# A nanobody against L-rhamnose mutarotase

L-rhamnose mutarotase is a bacterial enzyme that interconverts the α and β forms of L-rhamnose. The site considered here comprises helical segments and a short loop, with exposed nonpolar side chains among charged ones.

Target sequence: METIALRMNLHPGQAAEYKRRHDEIWPELAYVLKQAGVSDYSIFLDEETHHLFAVLKRSENHGMDDIPENEVVRRWWDFMADIMETNADNSPVEIPLTKVFHLP

Starting nanobody (VHH) sequence: QVQLVESGGGMVQPGGSLRLSCAASGFTFSEHYMSWVRRAPGKGPEWVSTIDQDGSRINYADSVKGRFTISRDNAKNTLYLQMNSLKPEDTALYYCAAFTGEDKEFHWGQGTQVTVSS

In silico complex, binder last:
Amino acid sequence: METIALRMNLHPGQAAEYKRRHDEIWPELAYVLKQAGVSDYSIFLDEETHHLFAVLKRSENHGMDDIPENEVVRRWWDFMADIMETNADNSPVEIPLTKVFHLP
Amino acid sequence: QVQLVESGGGMVQPGGSLRLSCAASGFTFSEHYMSWVRRAPGKGPEWVSTIDQDGSRINYADSVKGRFTISRDNAKNTLYLQMNSLKPEDTALYYCAAFTGEDKEFHWGQGTQVTVSS
């Protein structure tokens, strides 16, 4: 298991809607993420900057590299694109974060 | 105990039809999203379809859209999958799954085998 973190960008004023959509996460999306070896997936919002910080664990043989090709994931991206910063294909703009400390 | 029991699988020729059922007990069926997931030989699991609590929102994988119909009967605690125009690539073990947004956990059945061959 390794822990990774990403930064994304939420449109201003969309904090409540972002939370609502994730509270109502599609079962098929939850399934795809769990089958890809993702666990302990949390997203934090810095309300001052509108930065979203995703922190998750993934297994050593995780399937996350295949996630961008998954039709359920692509439908979720299309659904979320109106409230956050995305690339041309509606994937979230993501900035990988560097792990600088771990206390077990 | 939460129980999901699938039935209705079998062998069928290409172009044929089958109707799968999933009998649910041990939980409040009407409060759960219900899904069908399938696992083909040598492949990972593939989501097939999801139906919400009252049947007003339904989604299908592109590979089955137009051929498969998901439905539920909350009075009988039963989930259904009508499969028409079956193809060899539909051959798989089909699982019923229950999900609520509150706990975000899946409850699974044991699966029913569907085999489509000439």

Numbering is sequential along each chain, without an antibody scheme. All structures here are computed, so every effect on binding is a prediction, not a measurement.

At the start, the binder's Tyr33, Thr50, Phe99 and Phe106 surround target Pro27, while its framework residues Val37, Pro45 and Trp108 join Phe106 against target Tyr31. Binder Thr50 also hydrogen-bonds to target Glu28, and binder Asp62 forms a salt bridge with target Arg75.

## Trial 1: N59H + F106L

In the binder's CDR2, Asn59 only grazes target Glu28; in CDR3, Phe106 lies against target Pro27, Ala30, Tyr31 and Lys34. With these edits, predicted affinity falls far below that of the starting design.

No reliable pose emerges. Leucine may be too small to replace the ring, although the edits cannot be separated.

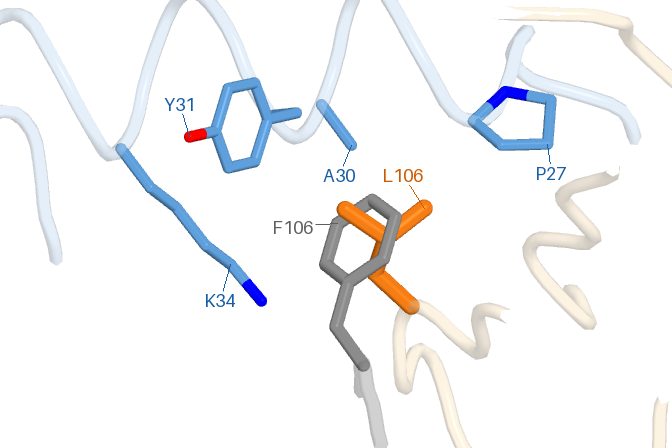
F106L beside target Pro27, Ala30, Tyr31 and Lys34, with the old side chain gray, the new one orange and target residues blue. Here and below, any dashes link polar atoms that lie close in one sampled model; the description keeps to bonds found in a majority of the models.

## Trial 2: T50H + F99M + F106Q

Thr50 hydrogen-bonds to target Glu28, Phe99 covers target Ile25, Pro27 and Ala30, and Phe106 extends that cover to target Tyr31. Set against the starting design, the prediction is far worse.

The binder cannot be placed with confidence. Removing two rings probably weakens the nonpolar face, and histidine may crowd position 50.

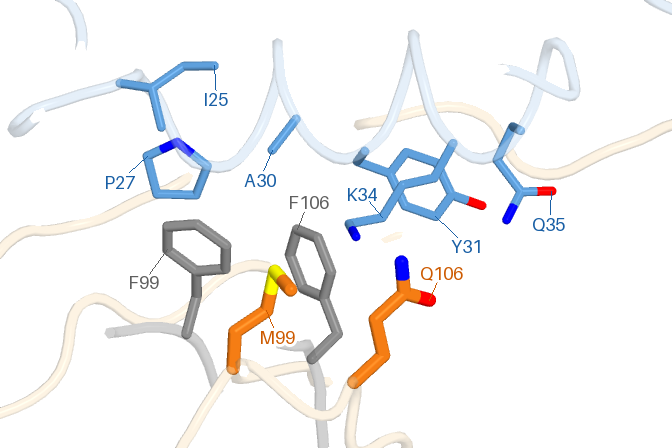
F99M + F106Q laid onto the earlier pose, near target Ile25, Pro27, Ala30 and Tyr31.

## Trial 3: Y33H

Tyr33, in CDR1, rests on target Pro27. The Y33H variant gains predicted affinity and becomes the best design so far.

His33 keeps the proline contact, and binder Trp47 now reaches target Tyr31. The smaller ring may let the surrounding surfaces settle closer together.

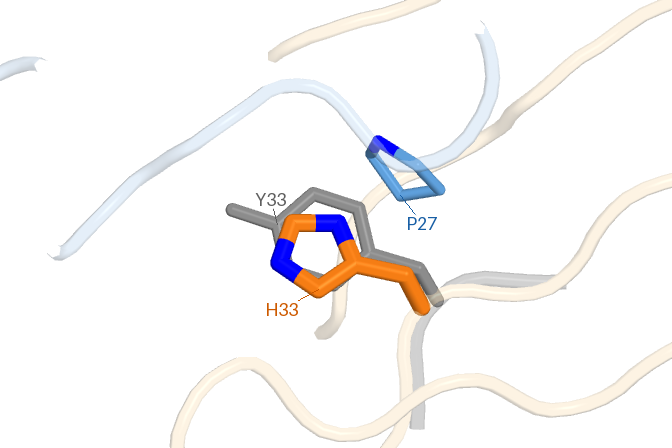
Y33H beside target Pro27.

## Trial 4: H32F + Q53P + F99Y

His32 in CDR1 and Gln53 in CDR2 have no lasting target contact, while Phe99 in CDR3 meets target Pro27 and Ala30. In the model, this mutant looks like an improvement, and all three edits are carried forward with Y33H.

Tyr99 keeps the same partners, Phe32 and Pro53 stay off the target, and binder Lys104 stops touching target Ile25. These contacts do not explain the gain or single out an edit.

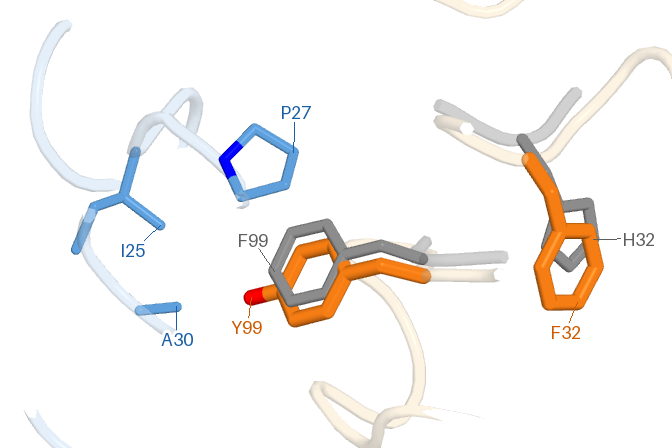
F99Y + H32F, with target Ile25, Pro27 and Ala30.

## Trial 5: D52N + G101N

Neither Asp52 in CDR2 nor Gly101 in CDR3 touches the target consistently. After these edits, the binder is expected to gain affinity over the best design so far, and both are kept.

Asn101 lies against target Glu24 and hydrogen-bonds to the backbone of target Ile25, a plausible source of the gain. Asn52 makes no steady contact, but removing a negative charge could also help at this glutamate-rich site.

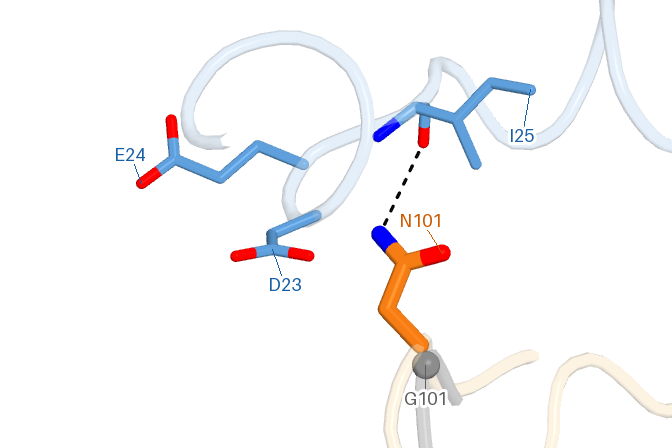
G101N beside target Asp23, Glu24 and Ile25.

## Trial 6: K104V

Lys104, in CDR3, now hydrogen-bonds through its backbone to target Lys34. Through this single edit, predicted affinity falls steeply, and lysine stays.

The pose becomes uncertain. Valine could offer the same backbone bond, so the contact alone is no explanation; its branching may disturb the loop, or the lost charge may matter.

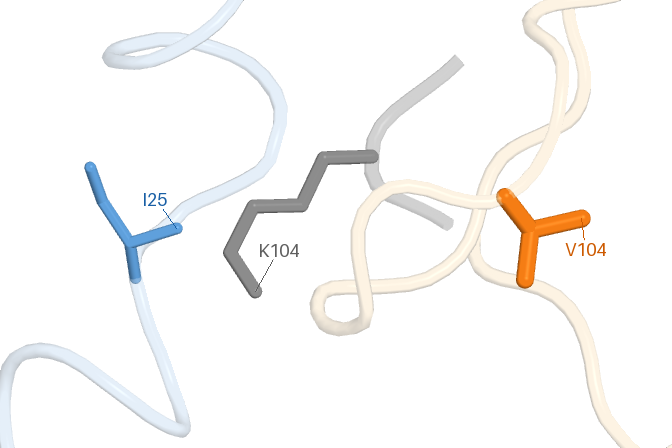
K104V laid onto the earlier pose, near target Ile25.

## Trial 7: H33W + Y99W

His33 and Tyr99 both touch target Pro27, with Tyr99 also covering target Ala30. Compared with the best design so far, the computed result is worse, and neither edit is kept.

Both tryptophans retain those partners. Elsewhere, binder Pro45 replaces Trp47 against target Tyr31, binder Asn101 reaches target Asp23, and binder Lys104 loses its backbone bond. The larger rings seem to shift the fit.

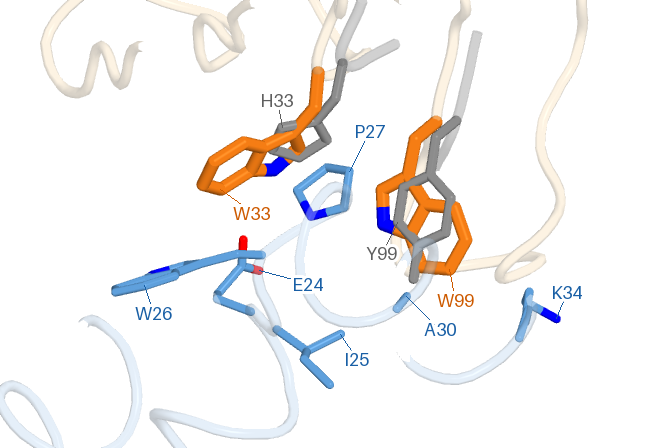
Y99W + H33W near target Ile25, Trp26, Pro27 and Ala30.

## Trial 8: Y99W + N101G

Tyr99 sits on target Pro27 and Ala30, and Asn101 holds target Glu24 and Ile25. This variant loses much of its predicted affinity and is set aside.

It has no dependable pose. Because Trp99 allows one in trial 7, losing the asparagine's hydrogen bond may contribute, though the two variants also differ at position 33.

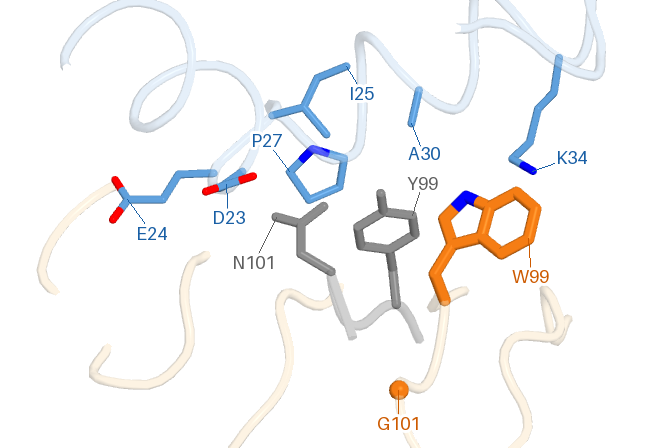
Y99W + N101G laid onto the earlier pose, near target Glu24, Ile25, Pro27 and Ala30.

## Trial 9: S35N + F106V

Ser35, in CDR1, brushes target Pro27, whereas Phe106 spans the target helix from Pro27 to Lys34. The mutant looks like a long step backward in predicted binding and is dropped.

Its placement is unresolved. Valine probably lacks the ring's reach, and asparagine may fit poorly in the serine's space.

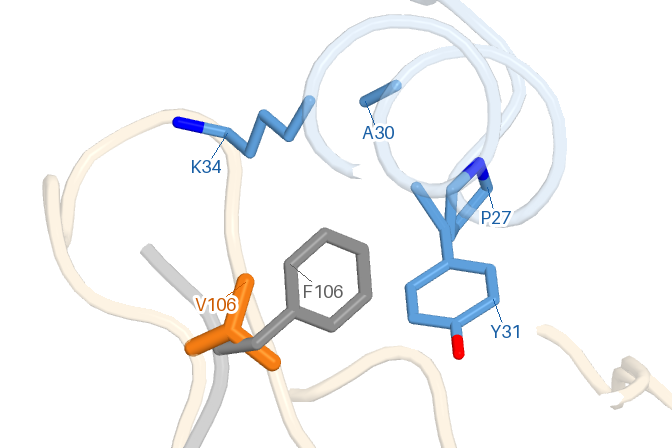
F106V laid onto the earlier pose, against target Pro27, Ala30, Tyr31 and Lys34.

## Trial 10: R57K + Y99L + K104D

Arg57, in CDR2, leans on target Trp26 and forms a salt bridge with target Glu28. Tyr99 covers target Pro27 and Ala30, and Lys104 bonds to target Lys34. After these edits, a large loss in affinity is predicted, and none is adopted.

No convincing pose remains. Lysine preserves the charge at 57, but its shorter reach, the missing ring at 99 or the reversed charge at 104 could each be costly.

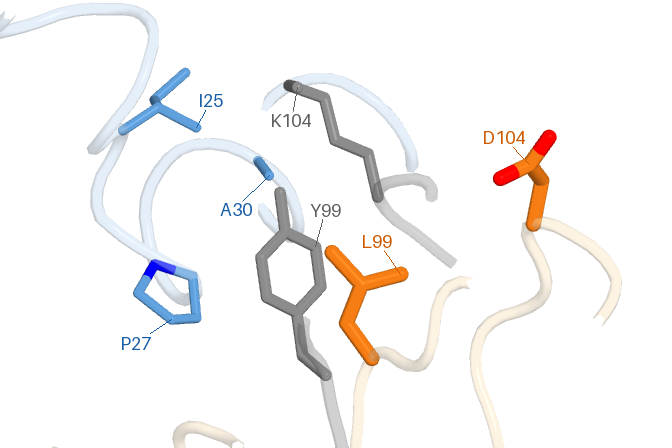
Y99L + K104D laid onto the earlier pose, near target Ile25, Pro27 and Ala30.

## Trial 11: T50R

Thr50, in CDR2, fits against target Pro27 and Glu28 and hydrogen-bonds to the latter. With arginine here, modelled affinity drops sharply, so threonine stays.

No trustworthy pose is found. Although arginine complements glutamate in charge, it is probably too long for this central position.

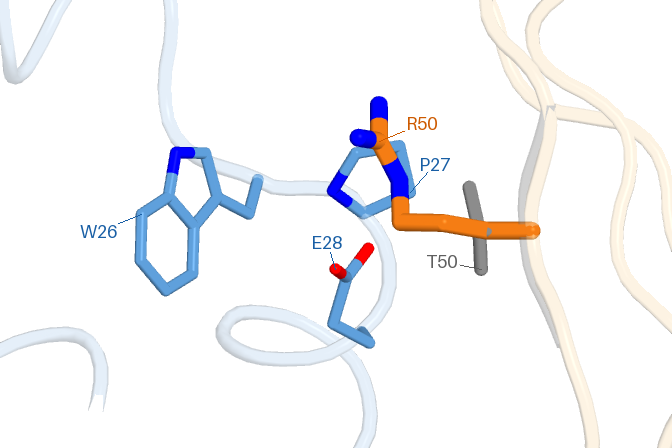
T50R laid onto the earlier pose, near target Trp26, Pro27 and Glu28.

## Trial 12: N59Y

Asn59 now hydrogen-bonds to both Glu28 and Arg75 of the target. Against the best design so far, N59Y is predicted to be far worse and is discarded.

Tyr59 touches target Glu28, Val72 and Arg75 and hydrogen-bonds to target Glu71. Packing rearranges nearby: binder Val37 leaves target Tyr31 as binder Pro45 arrives, and binder Trp47 trades target Val72 for Pro27. The new contacts apparently cannot repay two lost hydrogen bonds and a disturbed fit.

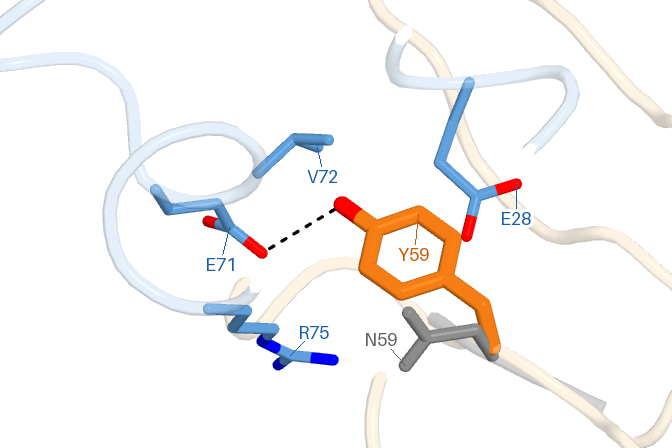
N59Y among target Glu28, Glu71, Val72 and Arg75.

## Trial 13: R57Y + N101G

Arg57 engages target Trp26 and Glu28, while Asn101 engages target Glu24 and Ile25. The variant suffers a large loss of predicted affinity and is not retained.

The model gives no secure pose. Tyrosine cannot form the salt bridge and glycine has no side chain, so two polar anchors probably go at once.

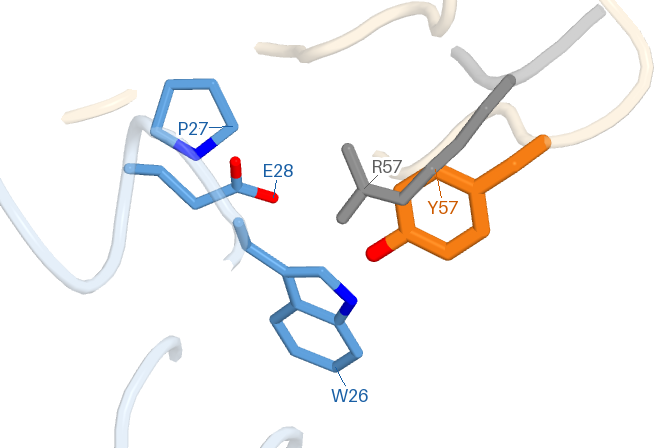
R57Y beside target Trp26, Pro27 and Glu28.

## Trial 14: R57I + N101D

Arg57 pairs with target Glu28, and Asn101 bonds to the backbone of target Ile25. As modelled, this mutant looks like a step backward and is left behind.

Ile57 loses steady contact, and Asp101 only skims target Asp23, Glu24 and Ile25, perhaps repelled by the two acids. Binder Asn59 also loses both hydrogen bonds. New contacts, including a salt bridge from binder Glu105 to target Lys34, seem not to compensate.

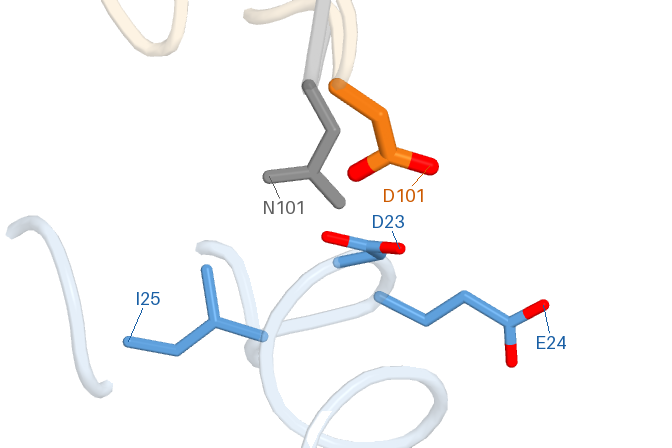
N101D beside target Asp23, Glu24 and Ile25.

## Trial 15: T50I + Y99F + N101F

Thr50 and Asn101 hydrogen-bond to target Glu28 and Ile25 respectively, and Tyr99 covers target Pro27 and Ala30. After these edits, the binder is expected to bind far more weakly, and the best design so far stands.

The pose is undetermined. Since Phe99 fits in earlier designs, the lost hydrogen-bonding groups at 50 and 101 are the likelier cause.

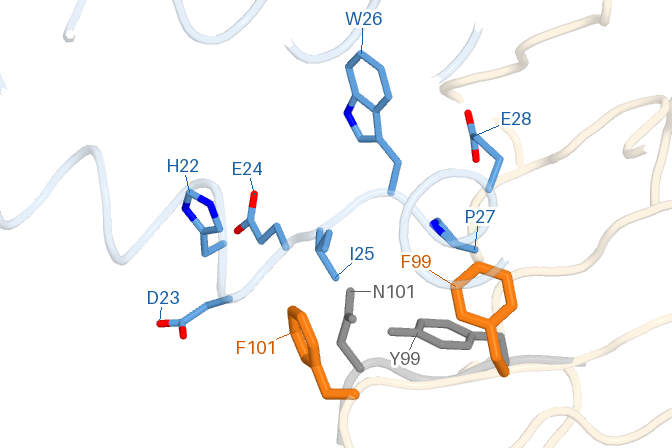
N101F + Y99F laid onto the earlier pose, near target Asp23, Glu24, Ile25 and Pro27.

## Trial 16: S35F + E105K + F106M

Ser35 and CDR3's Glu105 lightly touch target Pro27 and Lys34 respectively, while Phe106 lies along the helix between them. With these changes, predicted affinity falls heavily, and none is kept.

Met106 merely grazes target Pro27, Phe35 brushes target Glu28 and Arg75, and Lys105 has no steady partner. Binder Asn59 loses its hydrogen bonds. Added bulk at 35 and the missing ring at 106 may together unseat the binder.

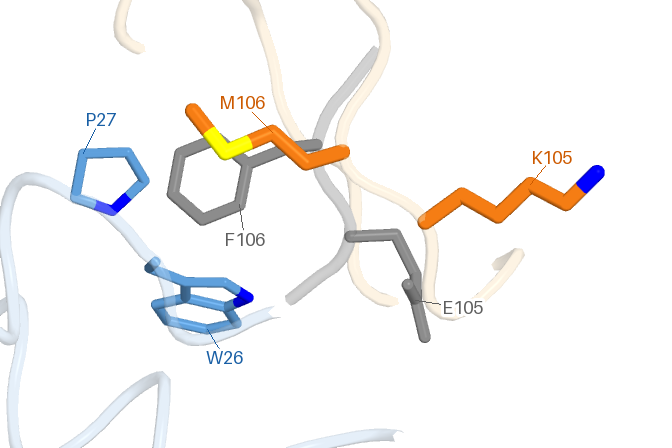
F106M + E105K near target Trp26 and Pro27, with the old binder laid onto the new pose.

## Trial 17: H33Y + Y99D + F106Y

His33, Tyr99 and Phe106 together enclose target Pro27. Relative to the best design so far, the prediction is worse, and the edits are dropped.

The binder adopts a different pose. Tyr33 meets target Glu71 and Arg75, Asp99 forms a salt bridge with that arginine, and Tyr106 moves onto target Trp26 and Pro27. A carboxylate ill suited to the original nonpolar patch may drive the move.

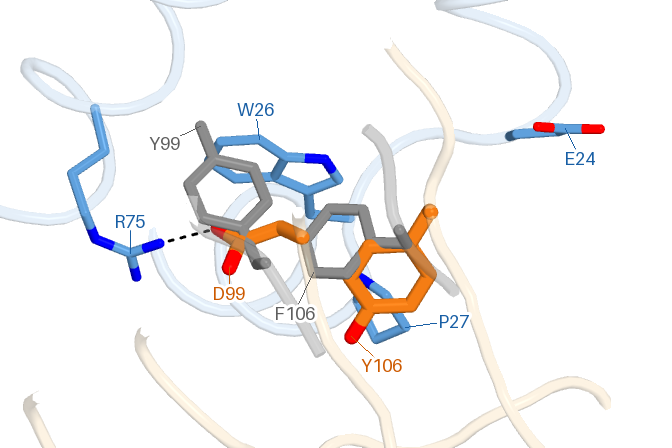
F106Y + Y99D near target Trp26, Pro27 and Arg75, with the old binder laid onto the new pose.

## Trial 18: H33W + R57E + Y99W

His33 and Tyr99 flank target Pro27, and Arg57 holds target Trp26 and Glu28. This variant loses predicted affinity and is not kept.

The tryptophans retain the proline contact, but Glu57 has no steady partner, plausibly repelled by target Glu28. Binder Asn59 loses its hydrogen bonds, as in trial 14 but not trial 7, suggesting that Arg57 helps organize this polar network.

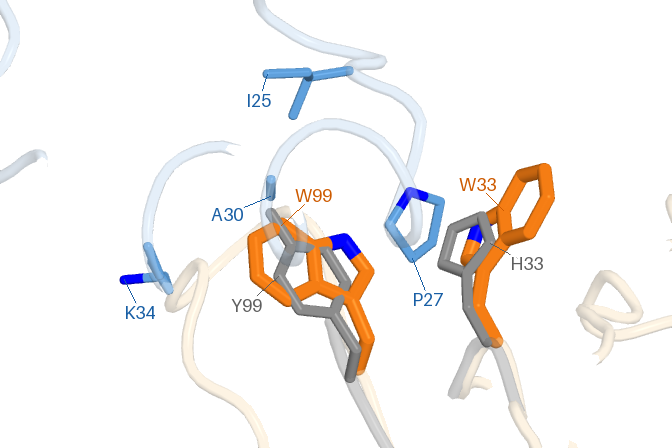
Y99W + H33W near target Ile25, Pro27, Ala30 and Lys34.

## The resulting design

The best design overall comes from trial 5 and carries H32F + Y33H + D52N + Q53P + F99Y + G101N. It is predicted to bind far better than the start, and its interface is modelled with confidence.

Final sequence: QVQLVESGGGMVQPGGSLRLSCAASGFTFSEFHMSWVRRAPGKGPEWVSTINPDGSRINYADSVKGRFTISRDNAKNTLYLQMNSLKPEDTALYYCAAYTNEDKEFHWGQGTQVTVSS

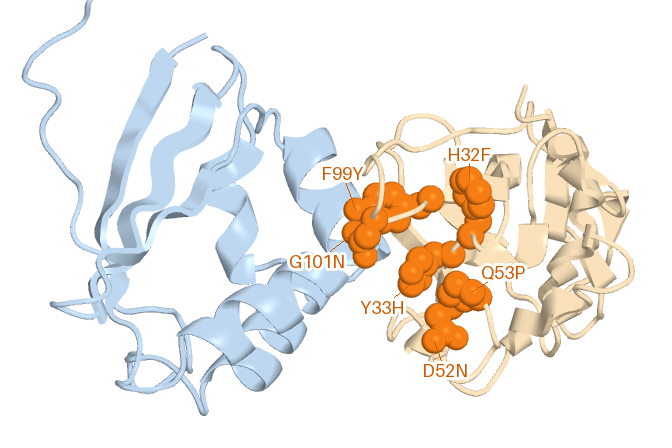
The whole final complex, with the target pale blue, the binder pale orange and side chains that differ from the start as orange spheres.

## What this target wants from a binder

The predictions favor moderately sized rings around target Pro27 and Ala30: histidine at binder position 33, tyrosine at 99 and phenylalanine at 106. Phe106 also joins binder Val37, Trp47 and Trp108 against target Tyr31. Every variant replacing it fares worse, though each carries other edits too.

Around target Glu28 and Arg75, they favor a polar network of small Thr50, positive Arg57, compact Asn59 and acidic Asp62. In CDR3, they favor a neutral amide at 101, facing the target's Ile25 backbone, and lysine at 104. Binder Phe32, Asn52 and Pro53 accompany predicted gains without steady contacts, and their separate contributions are unknown.

The clearest changes to avoid, each tested alone, are arginine at 50, tyrosine at 59 and valine at 104. Combined edits also argue against paired tryptophans at 33 and 99, larger residues at 35, nonaromatic residues at 99 or 106, and acids at 57 or 101, where the target is already negatively charged.